Mutations in a minibinder against a bacterial DUF1684 protein

The binder covered a largely loop-built surface of a bacterial DUF1684 domain-containing protein, rich in aromatic side chains and edged with charged ones. All structures described here were predictions, and each effect on binding was computed from the modelled interface rather than measured.

Target sequence: MQVQEFTDKVSFQMQTSTGDVREYQKYGKFKFVVEGIEAELTIYENEHGFFLPFIDSLAGKETYPAGRYLEPEPSAGDYFFIDFNLAYNPYCAYNEKWSCPLTPAENRLKVPIRAGEKLFHE

Starting binder, 82 residues: QNRLLSKREARRVKLLIRQIIKQVEWGMQPLDDESIELLQSVKVENYTPDEMEEFFARISEKNGHGNALVLMFRHVMRQLRQ

A model of the two together, with the target as the first chain:
């Protein structure tokens, strides 16, 4: 995916499921087409690398209600490896005691992302 | 005789381990240093599914996670088989 890097990397306080906040920077955004519809996501960054939290339109039905995560990997130039087959459920899906980043509103998609980990059922 | 994890299964379990370690690095899931070393060094291709489940169970319980890592492993394996 070709990523449009922001010239002014805004600091962003990522909310978490336990009420604490974690510091990220908004790195850039990319556009993609899924099921004939254009969508856009923002990639975040901190000292541990790149982070992509997102919620698709299947959330609560077929995908985890609070969203899923990816770690985009930089490639040549302004391209990143972003593979939705690698999307995974936050640890909080399996143990609610832990502090997990909450997906920012800008990364709530109106389209389905059918690839990746599905909703966990006990 | 119990069969070892297939190549496809082993690759997926290695991915799960990477995802667990990333969540530790992001501060979401605390694991002690011994457990992180075990996750980083485990040769998943030498395990049966039952042995791999027990491996995750021991780490999960040791770190106060209940059965969370077991649930993650089972979910991954179930989805792979669909």

In the starting model, the binder's first helix ran past target Y88, H48, F50 and F51, and the following loop reached target P101 and W98. Its fourth helix lay across target Y91, Y94 and F120. Each trial mutated the best binder so far, called the reference.

Trial 1. P30I and L71A together left computed binding about the same. In the loop, binder P30 had touched target W98, whereas isoleucine found no steady partner; in the fourth helix, alanine still reached target F120. Binder Q29 lost its contact with target Y91, and binder H65 its hydrogen bond to that tyrosine. The contacts did not explain why these losses cost so little. Neither mutation was kept.

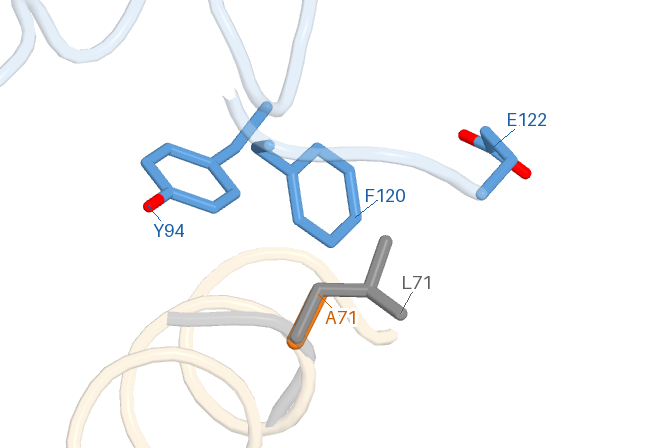
L71A near target Y94, F120 and E122, with the old side chain in gray, the new one in orange and target residues in blue. Each close-up shows one of several predicted models, with close polar atoms joined by dashes; some don't hold up in repeat predictions, and the text doesn't count them.

Trial 2. W26R with Q29I was predicted to stabilize the complex. Binder W26, at the end of the first helix, had rested against target Y24, H48, F50 and F51, with a backbone hydrogen bond to target R22. Arginine retained the H48 contact, hydrogen-bonded to the F50 backbone and formed a salt bridge with target E71. In the loop, isoleucine lay against target Y91 as glutamine had, while binder L69 gained contact with that ring and binder Q23 lost it. Charge pairing plausibly helped, although this trial could not separate the mutations. Both entered the reference.

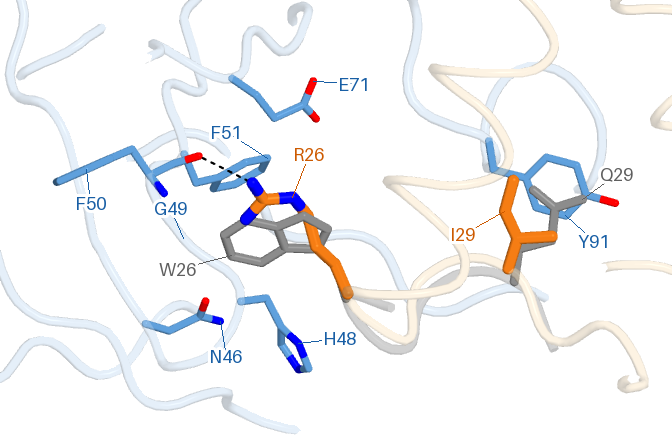
W26R and Q29I with target H48, F50, F51, E71 and Y91.

Trial 3. Computed binding went down with Q19H, in the first helix. Histidine reproduced the glutamine's hydrogen bond to the target L86 backbone and its contact with target Y88, and binder Q23 regained contact with target Y91. These contacts did not account for the decline. Q19 was retained.

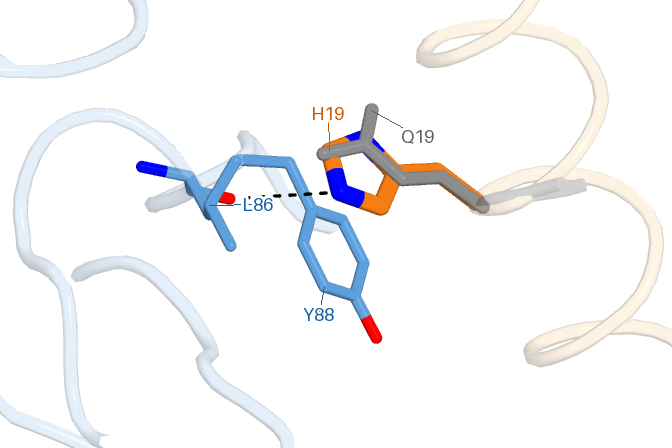
Q19H beside target L86 and Y88.

Trial 4. L71I was predicted to destabilize the complex severely. The leucine had met target F120, but the mutant could not be placed on the target with confidence, so its contacts were unknown. Isoleucine branches close to the backbone and may have fitted this helical site poorly, whereas the unbranched alanine had been tolerated in trial 1. The mutation was discarded.

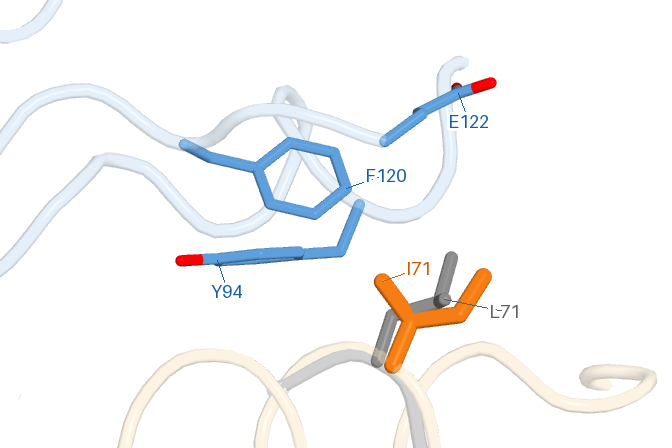
L71I with target Y94, F120 and E122.

Trial 5. Q23M, in the first helix, lowered computed binding. Methionine preserved the contact with target Y88 but could not replace the glutamine's hydrogen bond to the target Y91 backbone. Binder L15 and Q19 also lost their interactions with target L86, and binder M28 drew away from target P101. The amide may therefore have helped to position the whole helix, and Q23 stayed.

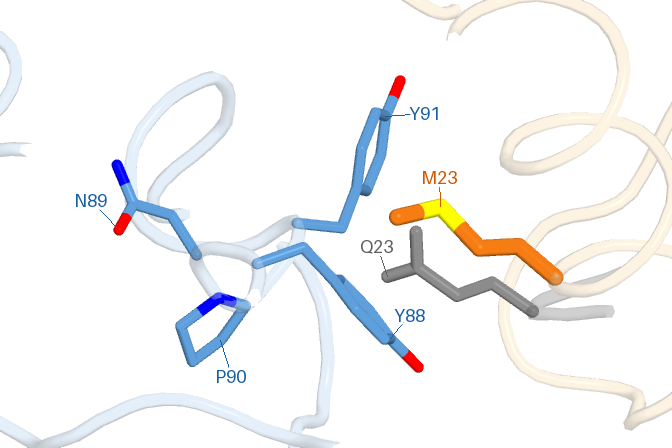
Q23M near target Y88, N89, P90 and Y91.

Trial 6. Combining L15Y and H75N was predicted to destabilize the complex. In the first helix, tyrosine kept the leucine's contact with target L86 and hydrogen-bonded to its backbone, while binder Q19 lost its own bond there. In the fourth helix, H75 had nestled among target Y94, E117 and F120; asparagine hydrogen-bonded to Y94 and E117 instead, still touching F120 and bonding to the target K118 backbone. Nearby binder residues gained contacts, but binder H65 no longer lay against target Y91. The new hydrogen bonds apparently did not offset the losses, and both mutations were dropped.

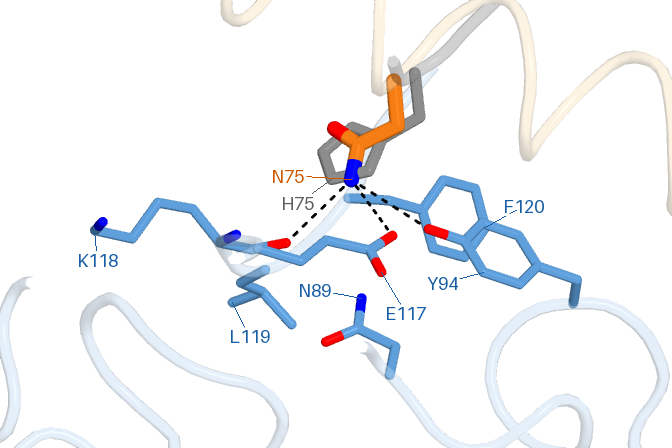
H75N with target Y94, E117, K118 and F120.

Trial 7. With L71F, computed binding fell. The ring extended the leucine's contact with target F120 to target Y94 and E122, but binder H65 lost its hydrogen bond to target Y91. The added bulk may have shifted the binder enough to disturb that bond. The reference was unchanged.

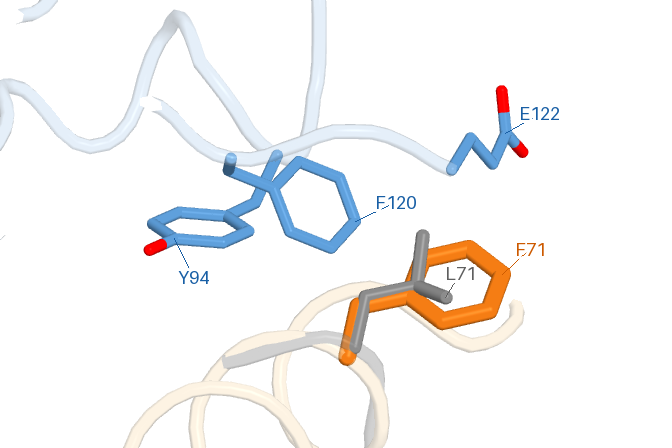
L71F beside target Y94, F120 and E122.

Trial 8. M28Y and R78D jointly reduced computed binding. Binder M28 had reached from the loop to target F51, Y69 and P101. Tyrosine kept P101 but left the two aromatic residues, touching target R22 and hydrogen-bonding to target Y24. In the fourth helix, R78 had only grazed target H121, and aspartate made no lasting contact; binder K22 gained contact with target E71. A flexible methionine probably filled its hydrophobic site better, though the charge reversal could also have contributed. Neither was carried forward.

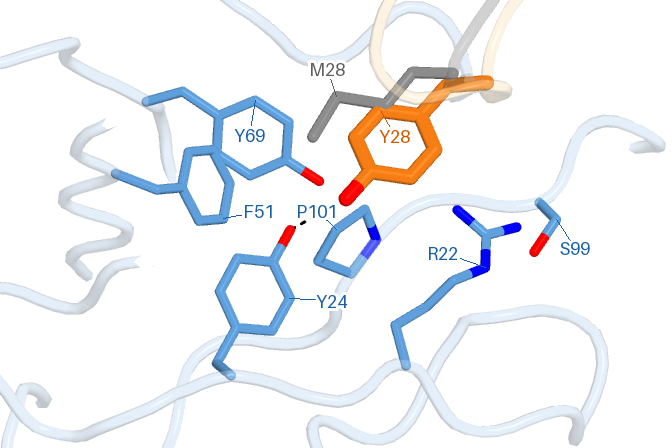
M28Y with target R22, Y24, F51, Y69 and P101.

Trial 9. R26W paired with L69H was predicted to destabilize the complex. The restored tryptophan spread over target Y24, N46 and H48 through F51 and regained the backbone bond to target R22, but the arginine's salt bridge to target E71 and hydrogen bond to target F50 disappeared. In the fourth helix, histidine added a hydrogen bond to target Y91, which leucine had simply touched. Broader contact seemed a poor exchange for the arginine's polar interactions, although L69H may have shared the cost. The pair was rejected.

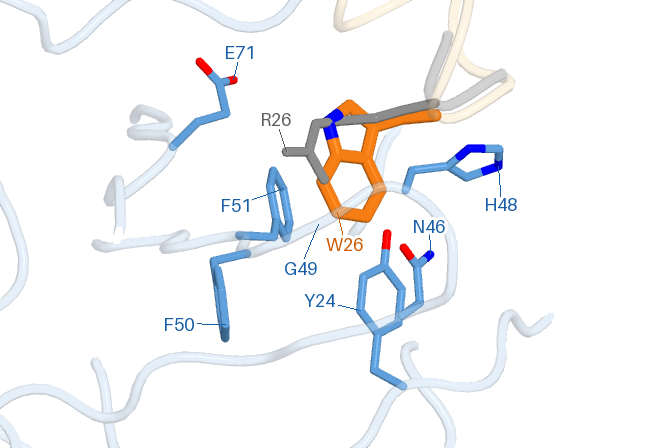
R26W with target Y24, H48, F50, F51 and E71.

Trial 10. Computed binding declined when I29F was combined with H75N. Phenylalanine reached target W98 as well as Y91, while binder L69 lost contact with Y91 and binder Q23 regained it. Asparagine again hydrogen-bonded to target Y94 and E117, keeping the histidine's contacts with target Y94, F120 and the K118 backbone. The contacts offered no clear explanation. H75N had now appeared in two unfavorable pairs, which cast suspicion on it without isolating it. Both mutations were set aside.

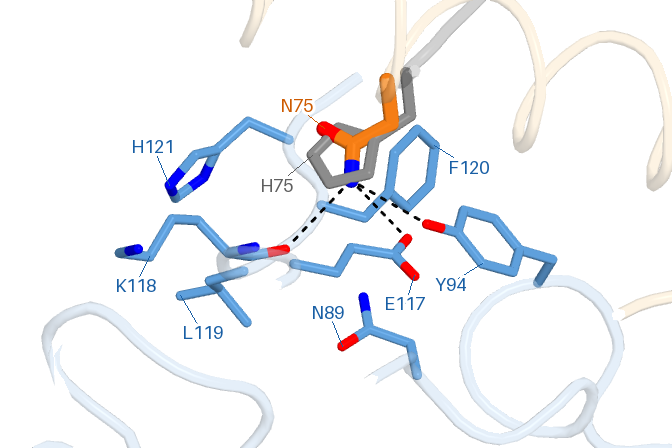
H75N near target Y94, E117, K118 and F120.

Trial 11. H65Q, in the loop before the fourth helix, raised computed binding. Glutamine kept the histidine's contact and hydrogen bond with target Y91, gave up target W98 and added a hydrogen bond to target N95. The binder M28 backbone now bonded to W98, and binder P30 touched Y91. The flexible amide probably bridged the polar groups better while letting the other loop settle against W98. This design became the reference.

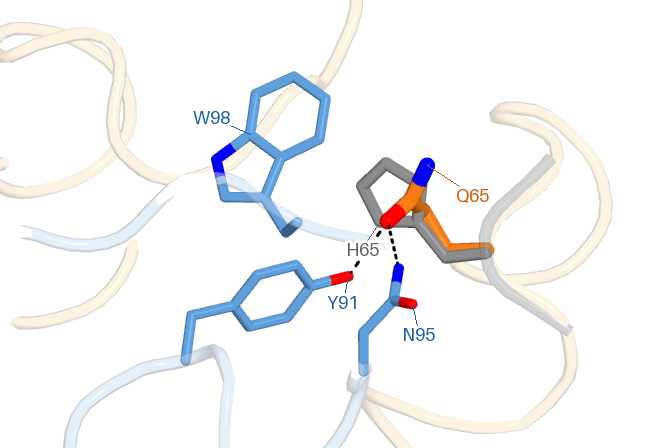
H65Q with target Y91, N95 and W98.

Trial 12. L71F, made in the new reference, had no appreciable effect on computed binding. As in trial 7, phenylalanine added target Y94 and E122 to the F120 contact, but this time no hydrogen bond was lost at binder position 65. Glutamine there may have accommodated the ring better than histidine had. With no predicted gain, leucine remained.

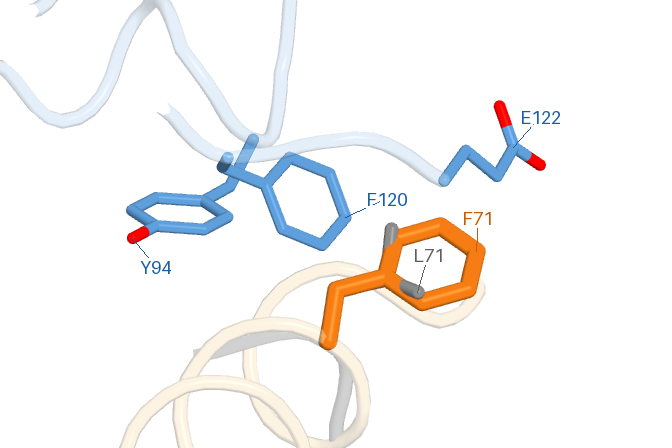
L71F with target Y94, F120 and E122.

Trial 13. Q19Y together with R26E was predicted to destabilize the complex sharply. In the reference, binder Q19 bonded to the target L86 backbone, and binder R26 bonded to the target H48 and F50 backbones while lying against target E71. No reliable binding arrangement emerged for the mutant. Glutamate could have been repelled by E71 and could not donate the arginine's hydrogen bonds, but the bulky tyrosine may also have interfered. Both were discarded.

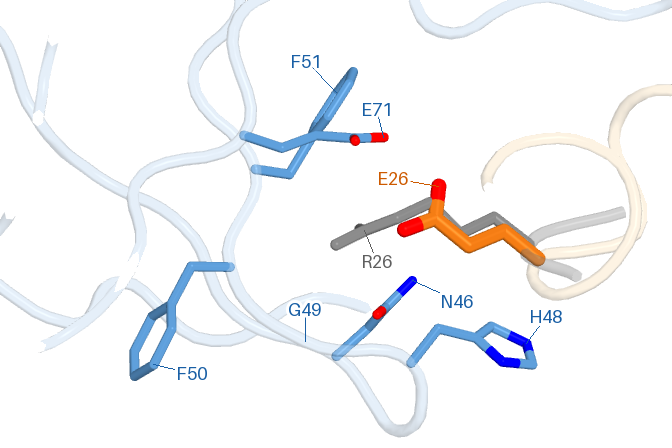
R26E with target H48, F50, F51 and E71.

Trial 14. Computed binding went up with I29M. Methionine lay against target Y91, as isoleucine had, and the gains appeared nearby: binder Q23 bonded to the target Y91 backbone, binder R26 touched target F51, and the binder G27 backbone bonded to target W98. An unbranched, flexible side chain may have allowed the loop to seat more closely. The mutation was carried forward.

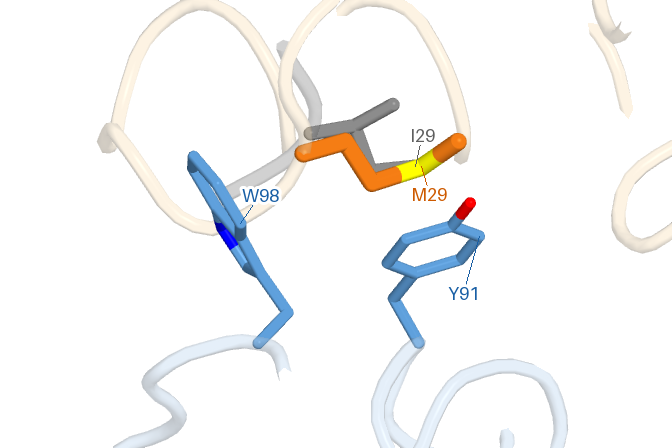
I29M beside target Y91 and W98.

Trial 15. P30Y was predicted to destabilize the complex. Proline had touched both target Y91 and W98, whereas tyrosine met only W98. The backbones of binder G27 and M28 lost their hydrogen bonds to W98, although binder Q65 gained one. Proline probably supported the loop shape behind these bonds, which the reference in trial 1 had lacked; that could explain why its replacement was tolerated then. P30 was retained.

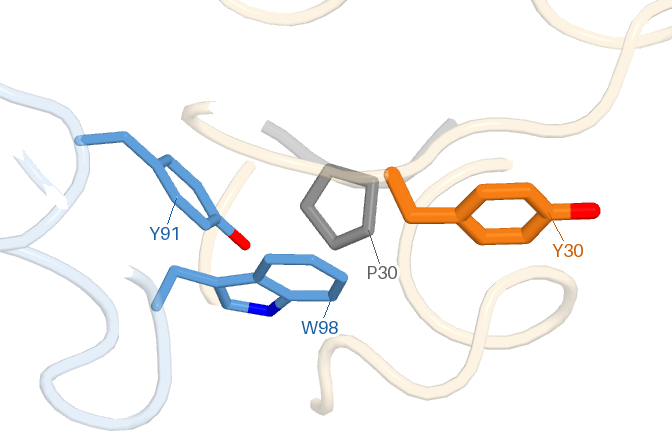
P30Y near target Y91 and W98.

Trial 16. R26W on its own lowered computed binding. Tryptophan lay against target H48, F50, F51 and E71, but lacked the arginine's salt bridge to E71 and its hydrogen bonds to the H48 and F50 backbones. This isolated comparison suggested that charge and hydrogen-bond donors mattered more here than aromatic surface. Arginine stayed.

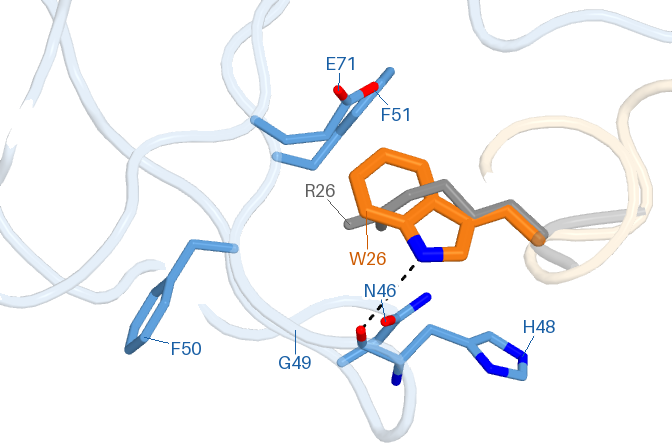
R26W with target H48, F50, F51 and E71.

The best design came from trial 14 and differed from the start by W26R, Q29M and H65Q. Its interface was modelled with confidence, and its predicted binding was far stronger than that of the starting binder.

Final binder: QNRLLSKREARRVKLLIRQIIKQVERGMMPLDDESIELLQSVKVENYTPDEMEEFFARISEKNGQGNALVLMFRHVMRQLRQ

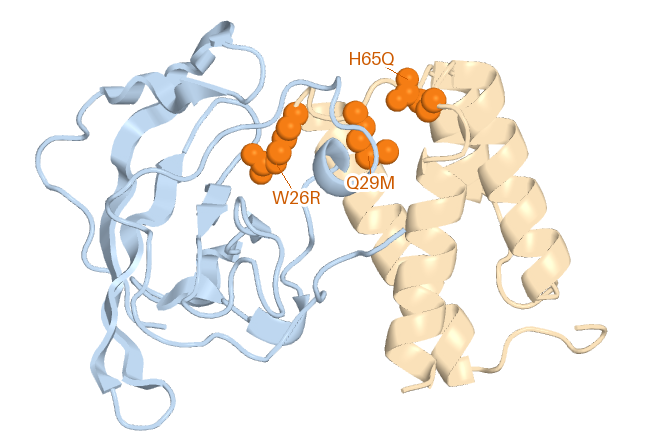
The final complex, with the target in pale blue, the binder in pale orange and the side chains that differ from the start as orange spheres.

Overall, the predictions favored well-placed polar groups around flexible hydrophobic side chains. They preferred arginine at binder position 26, facing target E71 and the H48 and F50 backbones, and glutamines at 19, 23 and 65, bonding to target L86, Y91 and N95. In the binder loop they favored methionine at 29 against target Y91 and proline at 30, with the backbone bonded to target W98. Binder A68, L71, M72 and H75 covered target Y91, Y94 and F120, and binder Q79 bonded to the target G116 and K118 backbones, although A68, M72 and Q79 were never varied. The predictions argued against isoleucine at 71, histidine at 19, methionine at 23, tryptophan at 26 and tyrosine at 30. On the weaker evidence of paired mutations, they also favored keeping binder M28 and H75 and avoiding an acidic residue at 26. None of the aromatic substitutions tried improved computed binding, despite the aromatic character of the target surface.